# Designing a nanobody against a Bacteroidota toxin component

This site asks a binder to satisfy charged and nonpolar groups that lie side by side. On the target, a putative toxin-antitoxin system toxin component from Bacteroidota, one part is a set of strands bearing valines among aspartate, asparagine and arginine. The other is a largely helical stretch where opposite charges sit beside tyrosine and leucine. Covering such a surface displaces water, and buried polar groups need new partners.

Target sequence: MLRWYIICKENDWQSFSVLKQQLPGTDYVGNDLYVFNTLGNKYRLIARIFFNPRTIFVKFIGTHADYDRVRLSDL

Starting nanobody: QVQLVETGGGLVQPGGSLRLSCTASGFTISTQWMTWYRQAPGKQRELVAVINSRGDDTNYTDSVRGRFTISRDNTKNMVYLQMNSLKPEDTAVYYCNVLLGYSWGQGTQVTVSS

Co-folded model of the target and the binder:
């Protein structure tokens, strides 16, 4: 978690491909939402991310079981 | 060994339909969000659709919304993509994968041409 936060804070990504180079455990899931594996794949984090200027809104953090209840349309 | 095998691709006329299937082996998909991606020649692989582990929430890239439907059958360990109203710009190799997965199959070719 802290490593994810530091990488996000210290970087101004211009695109998803740049973001993925720095955070390889990332996928896009539509509607500007991105999913991350964090802390050795124990947690999933979902954030809405805009590029230029880079803006990040954390929408969900949870275990794999917790994220099973997430609805992307509600974020 | 984790494997994903995509089938159901082919040549179809614009306006036609195809149903793609993805068979997973070496793991159960029942706890996994599953995705379809596509890659046209000379382009990067792009998201097409995503479905949660239960199958009750989905999302799509804008260019396919309303035309494509992702679904799953956890008892058969399979994921599907129903593609309706196909357009030439849908021509690509289609891949399924686990969300955040790194094991890619060979994909299945979809060609939409008059």
């Amino acid at each position: 978690m802290l490593r994810w936060y530091i990488i996000c804070k210290e970087n101004d990504w211009q695109s998803f491909s740049v973001l993925k180079q720095q955070l390889p455990g990332t996928d896009y899931v539509g509607n500007d939402l991105y999913v991350f594996n964090t802390l050795g794949n124990k947690y999933r984090l979902i954030a809405r991310i805009f590029f230029n200027p880079r803006t990040i809104f954390v929408k969900f953090i949870g275990t794999h079981a917790d994220y099973d209840r997430v609805r992307l349309s509600d974020l | 060994q984790v494997q994903l095998v995509e089938t159901g691709g082919g040549l179809v006329q614009p306006g036609g339909s195809l149903r793609l299937s993805c068979t997973a082996s070496g793991f159960t998909i029942s706890t996994q969000w599953m995705t379809w991606y596509r890659q046209a020649p000379g382009k990067q692989r792009e998201l097409v659709a995503v479905i949660n582990s239960r199958g009750d929430d989905t999302n799509y890239t804008d260019s396919v919304r309303g035309r494509f439907t992702i679904s799953r059958d956890n008892t058969k360990n399979m994921v599907y993509l129903q593609m309706n109203s196909l357009k030439p710009e849908d021509t690509a190799v289609y891949y399924c994968n686990v969300l955040l997965g790194y094991s890619w199959g060979q994909g299945t070719q979809v060609t939409v041409s008059s």

Nothing here was measured: the structures and the effects on binding are all computed. Residues are numbered sequentially along each chain, without an antibody numbering scheme.

At the start, the binder's W33 in CDR1 and its R54, D56 and D57 in CDR2 meet the target's helical stretch. Binder V50, N59, and CDR3 residues L99 and L100 face the strands, supported by the framework. All mutations are in the binder. Each variant is built on and compared with the working design, the best one so far.

## CDR1 and CDR2 at the helical stretch

W33I + V50I + L100S is a poorer predicted binder than the starting design. Before the change, W33 lies against target Y67 and L72, V50 against target V29, and L100 against target T26, D27, N37 and R44. The variant has no reliable pose. Shrinking the side chains at 33 and 100 may give up useful surface, but the mutations cannot be judged separately.

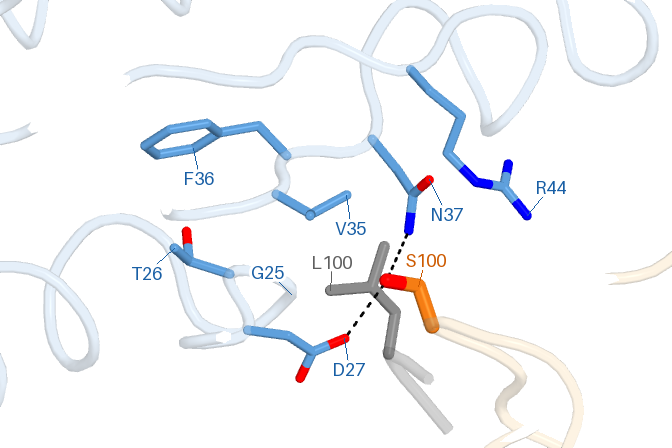
L100S near target T26, D27, N37 and R44, with the old side chain gray, the new one orange and target residues blue. In every panel, a dashed line is a polar contact in that particular model; the description keeps to bonds found in a majority of the models.

W33R + R54P + N59G is predicted to strengthen binding and becomes the working design. R33 keeps the tryptophan's packing on target Y67 and L72, and adds hydrogen bonds to the backbone of target Y67 and V70 and contact with D68. P54 trades a salt bridge to target D68 for packing on R69, while G59 gives up a bond to the backbone of target V29.

Binder N52 and S53 gain bonds to the backbone of target R69 and D68, respectively, though other contacts with target V29 and N31 fade. The richer backbone bonding plausibly outweighs the losses, but the credit belongs to the set.

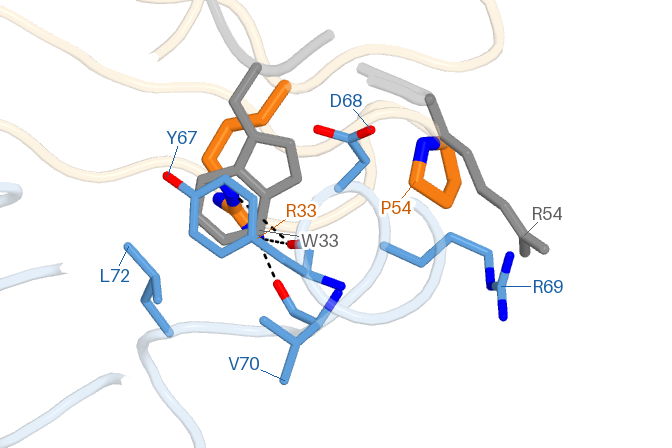
W33R + R54P beside target Y67, D68, R69, V70 and L72.

D56P is predicted to weaken binding sharply. In CDR2, D56 holds target R71 through a salt bridge and a backbone hydrogen bond. Proline has no charge or amide hydrogen and restricts the loop's shape, any of which could explain why no dependable complex emerges.

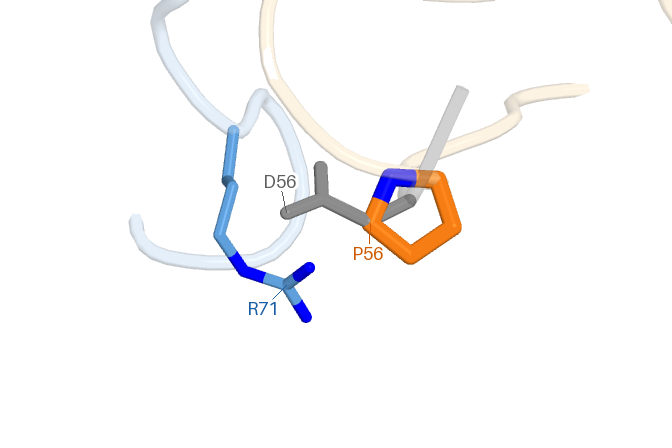
D56P near target R71, with the variant laid onto the earlier design's pose.

## CDR3 at the strands, with neighboring loops

D56Q + L99I + L100N is a much poorer predicted binder, and its placement is uncertain. Glutamine removes the charge facing target R71. Isoleucine reshapes a side chain that rests on target D27, V35, R44 and Y67, and asparagine replaces a leucine that now reaches only target G25. The lost salt bridge is one possible cause among these.

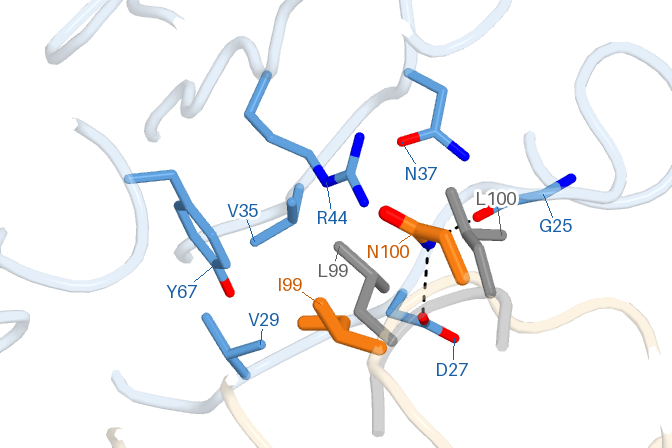
L99I + L100N near target G25, D27, V35, R44 and Y67.

With R33Y + L99N + L100N, the prediction is again greatly impaired binding, without a settled pose. The variant removes the arginine that bonds to the backbone of target Y67 and V70, and replaces both CDR3 leucines with short amides. It may therefore loosen the helical and strand sides together.

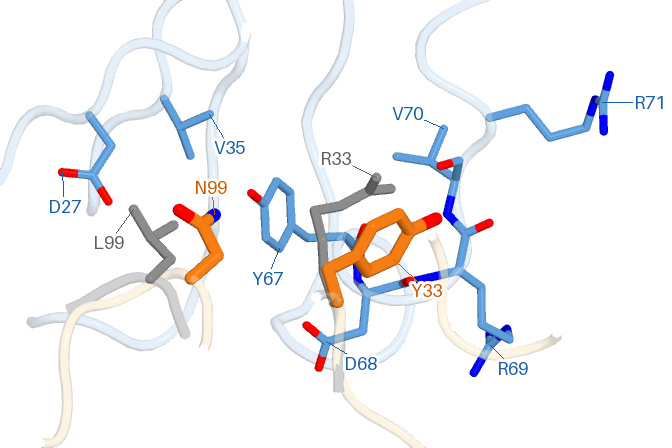
R33Y + L99N near target D27, V35, Y67, D68 and V70, with the variant laid onto the earlier design's pose.

## The backbone of the helical stretch

N52D is predicted to impair binding severely. The binder's N52, in CDR2, hydrogen-bonds to the backbone of target R69. Aspartate is nearly the same shape, but cannot donate a hydrogen bond and brings a negative charge close to backbone carbonyls. That probably explains why this small substitution leaves no credible pose.

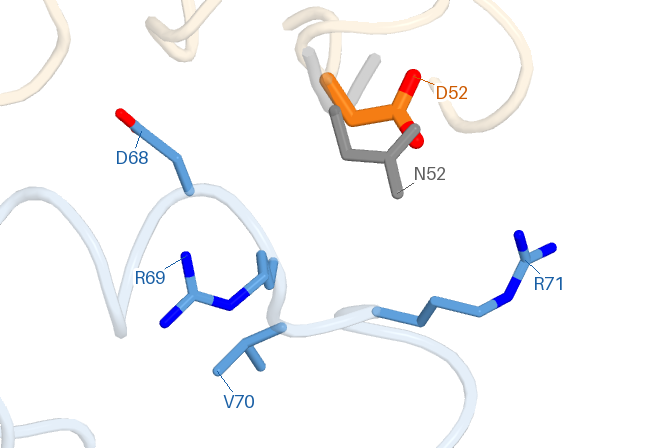
N52D beside target D68, R69, V70 and R71.

Q32E + R33W + P54R gives a far poorer predicted binder that cannot be placed reliably. It restores the starting residues at 33 and 54, giving up R33's side-chain bonds to the target backbone and P54's contact with target R69. It also puts an acid where Q32 grazes target D68, so charge repulsion may contribute.

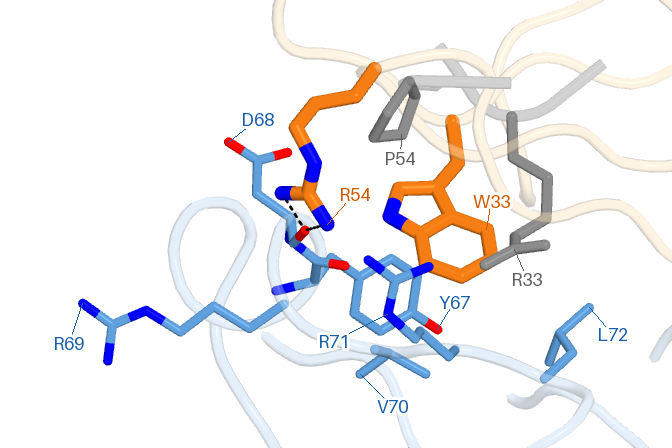
R33W + P54R near target Y67, D68, R69, V70 and L72.

R33P alone is predicted to weaken binding greatly, and no clear pose results. Proline cannot reproduce arginine's reach to the backbone of target Y67 and V70, and it may disturb the binder's own backbone where that bonds to target D68.

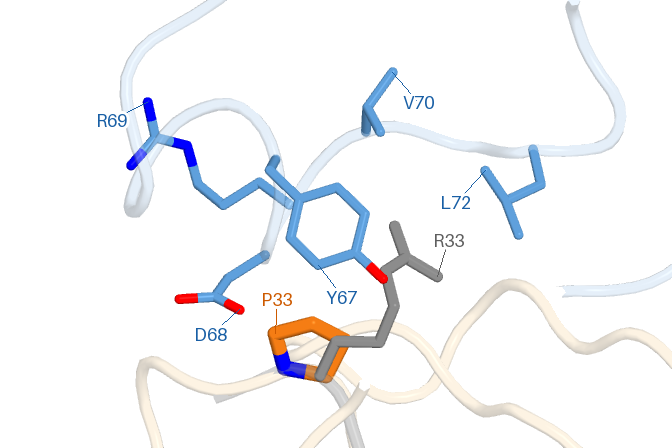
R33P near target Y67, D68 and V70, with the variant laid onto the earlier design's pose.

## Charged and nonpolar patches across the site

Q32R + P54A + L100D is a much better predicted binder and takes over as the working design. In CDR1, R32 turns a glancing contact with target D68 into a salt bridge. In CDR3, D100 replaces packing on target G25 with a salt bridge to target R44 and a hydrogen bond and packing with H64. A54 loses the proline's contact with target R69 and finds no lasting partner.

Elsewhere, binder Q44, L47 and V50 gain packing on target K20, D27 and V29, respectively, while a few contacts along the helical stretch lapse. Complementary charges on both sides of the site are a likely explanation, although no mutation is tested alone.

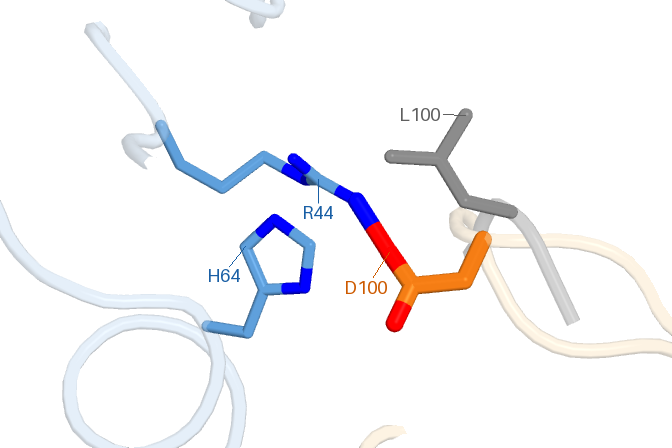
L100D with target R44 and H64, with the old binder laid onto the new pose.

L99R is predicted to improve binding further and is carried forward. The CDR3 leucine only packs against target R44 and Y67. Arginine keeps those contacts, packs on target V35, forms a salt bridge with D27, and hydrogen-bonds to N37 and the backbone of G25 and V35. Its own backbone bonds to target R44. These partners apparently compensate for bringing a positive charge close to that arginine.

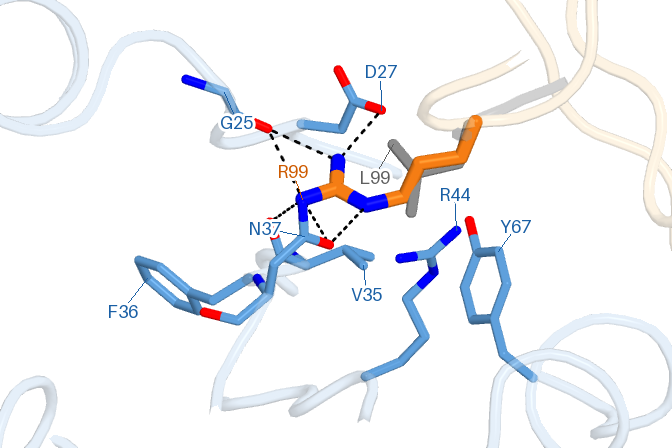
L99R among target G25, D27, V35, N37, R44 and Y67.

V50L leaves predicted binding about the same, so the working design keeps valine. At the base of CDR2, leucine preserves the packing on target V29 and extends to L72, but the backbone bond between binder Y60 and target V29 disappears. The gain and loss may cancel.

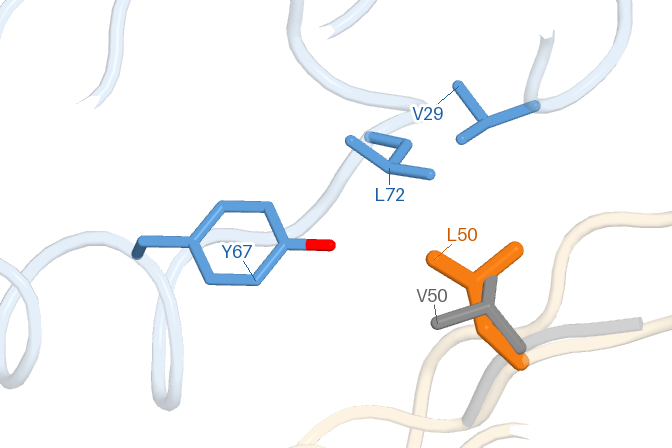
V50L near target V29, Y67 and L72.

## CDR2 and the contacts flanking it

S53D + D57Y + R99Y is predicted to impair binding heavily, with no trustworthy pose. Aspartate replaces a serine bonded to the backbone of target D68, setting acid beside acid. Tyrosines displace both D57, which bonds to target L72 and S73, and R99, with its network around target D27. Any of these changes could be costly.

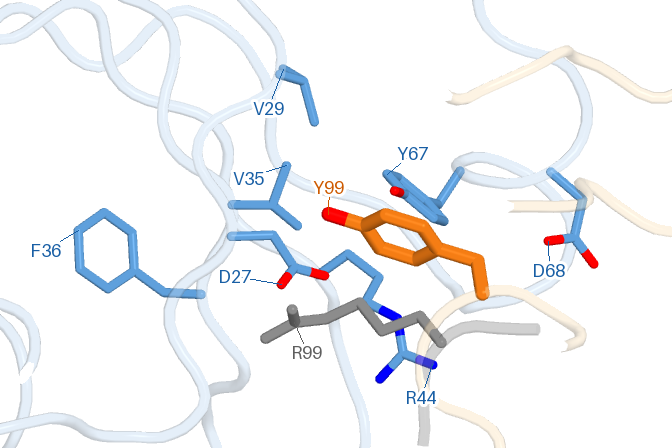
R99Y near target D27, V35, R44 and Y67, with the variant laid onto the earlier design's pose.

R33Y by itself makes a far poorer predicted binder. This variant does yield a pose: tyrosine packs on target Y67, D68, V70 and L72 and retains the hydrogen bonds to D68 and V70. However, the bond to the backbone of target Y67 is gone, as are those from binder N52 and S53 to target R69 and D68. The ring appears to gain packing at the expense of the neighboring loop's fit.

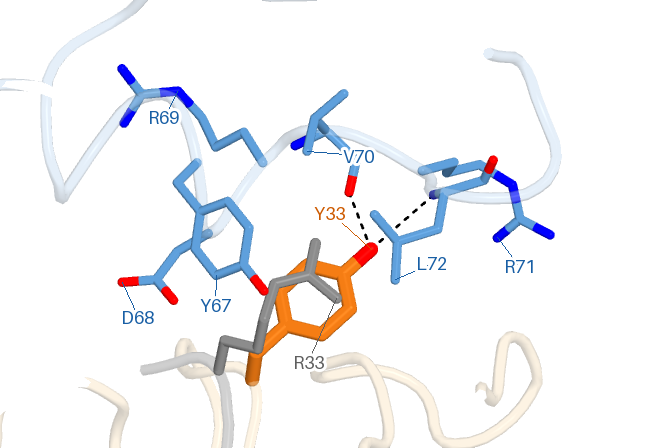
R33Y against target Y67, D68, V70 and L72.

S53N makes no appreciable difference to predicted binding and is not kept. Asparagine preserves the backbone-to-backbone bond with target D68 and exchanges serine's side-chain bond for packing on target D68 and R69. Binder D56 also loses its packing on target R71. The main chain at 53 may matter more than the hydroxyl.

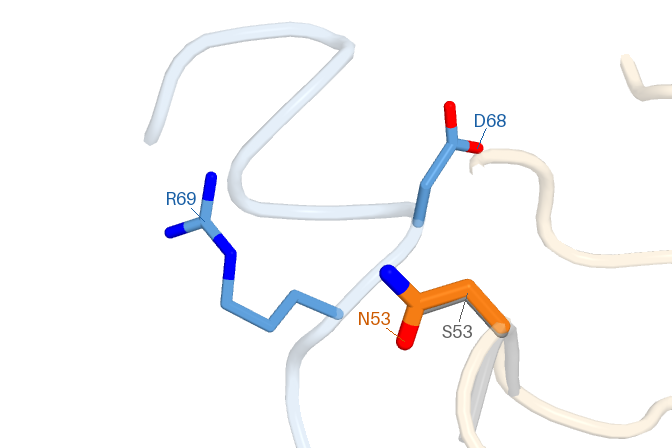
S53N beside target D68 and R69.

D57Y, now on its own, is predicted to weaken binding substantially. The aspartate packs on target R71 and L72 and hydrogen-bonds to the backbone of L72 and S73, as well as to the S73 side chain. A compact carboxylate suits exposed backbone amides, and a bulky ring probably cannot substitute. No convincing pose remains to confirm this.

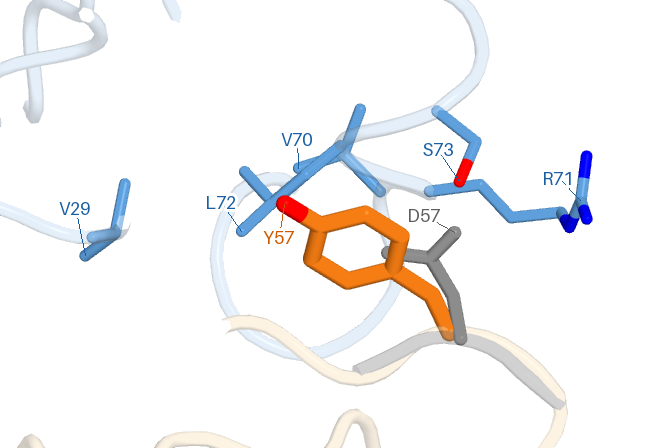
D57Y near target R71, L72 and S73, with the variant laid onto the earlier design's pose.

D56V + D57M + G59R is a much poorer predicted binder whose position is unresolved. It strips both CDR2 acids from around target R71, L72 and S73, and inserts a long cation where G59 just brushes target V29 and L72. Lost polar contacts and crowding are both plausible causes.

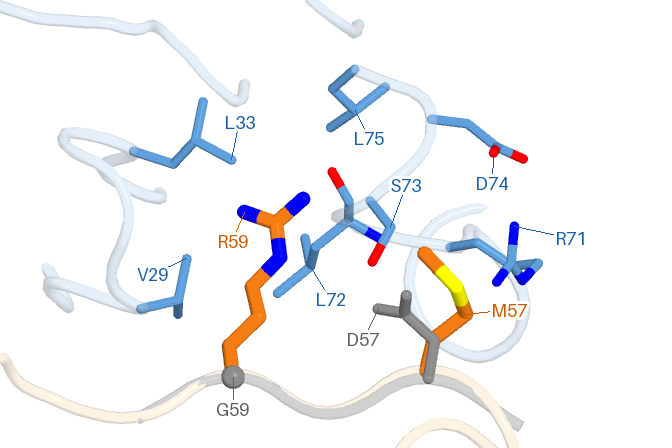
D57M + G59R near target V29, R71, L72 and S73, with the variant laid onto the earlier design's pose.

R33L + G59I + R99Y is predicted to impair binding markedly, and it finds no reliable placement. It removes the arginines that bond around target Y67 and D27, and adds bulk near target V29. Hydrophobic and aromatic groups probably leave those polar partners unsatisfied, though the individual effects are unknown.

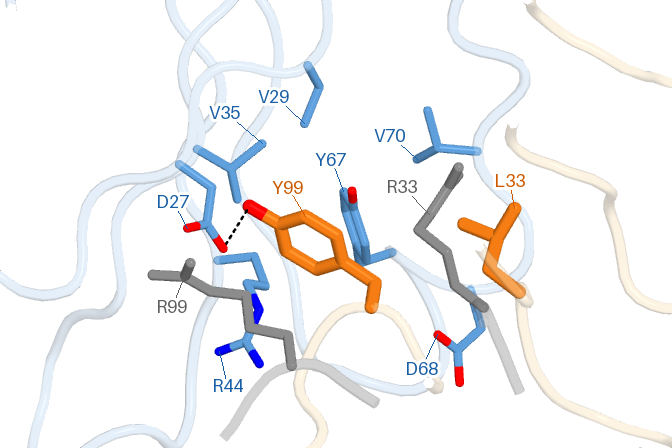
R33L + R99Y near target D27, V35, R44, Y67, D68 and V70.

## The whole interface

The best design carries Q32R + W33R + R54A + N59G + L99R + L100D relative to the start. It is a far better predicted binder, and its interface is modelled with confidence.

Final nanobody: QVQLVETGGGLVQPGGSLRLSCTASGFTISTRRMTWYRQAPGKQRELVAVINSAGDDTGYTDSVRGRFTISRDNTKNMVYLQMNSLKPEDTAVYYCNVRDGYSWGQGTQVTVSS

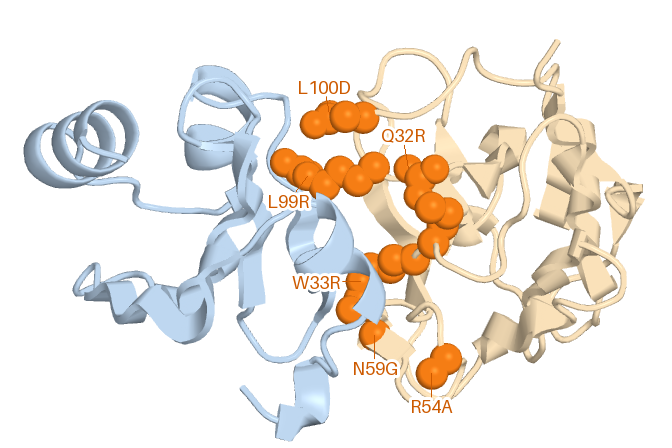
The final complex, with the target pale blue, the binder pale orange and side chains that differ from the start as orange spheres.

Along the helical stretch, the predictions favor partners for the target's backbone and charges. Binder R33 bonds to the backbone of target Y67 and V70, and N52, a neutral donor, to that of R69. Position 53 bonds to target D68 through its main chain and accepts serine or asparagine. Binder R32 pairs with target D68, D56 pairs with R71, and the compact acid D57 engages L72 and S73.

On the strands, they favor a long cation at binder 99, reaching target D27, N37 and nearby backbone, beside an acid at 100 that meets target R44 and N37 in the final model. Binder L47 and a valine or leucine at 50 cover target V29, while framework Y60 and D62 bond to target V29 and Y28. The evidence for R99 is direct, whereas R32, A54, G59 and D100 are supported only in combination.

The predictions argue against tyrosine or proline at binder 33, aspartate at 52, proline at 56 and tyrosine at 57, each of which is very costly alone. Overall they favor well-placed hydrogen bonds and complementary charges over added nonpolar bulk.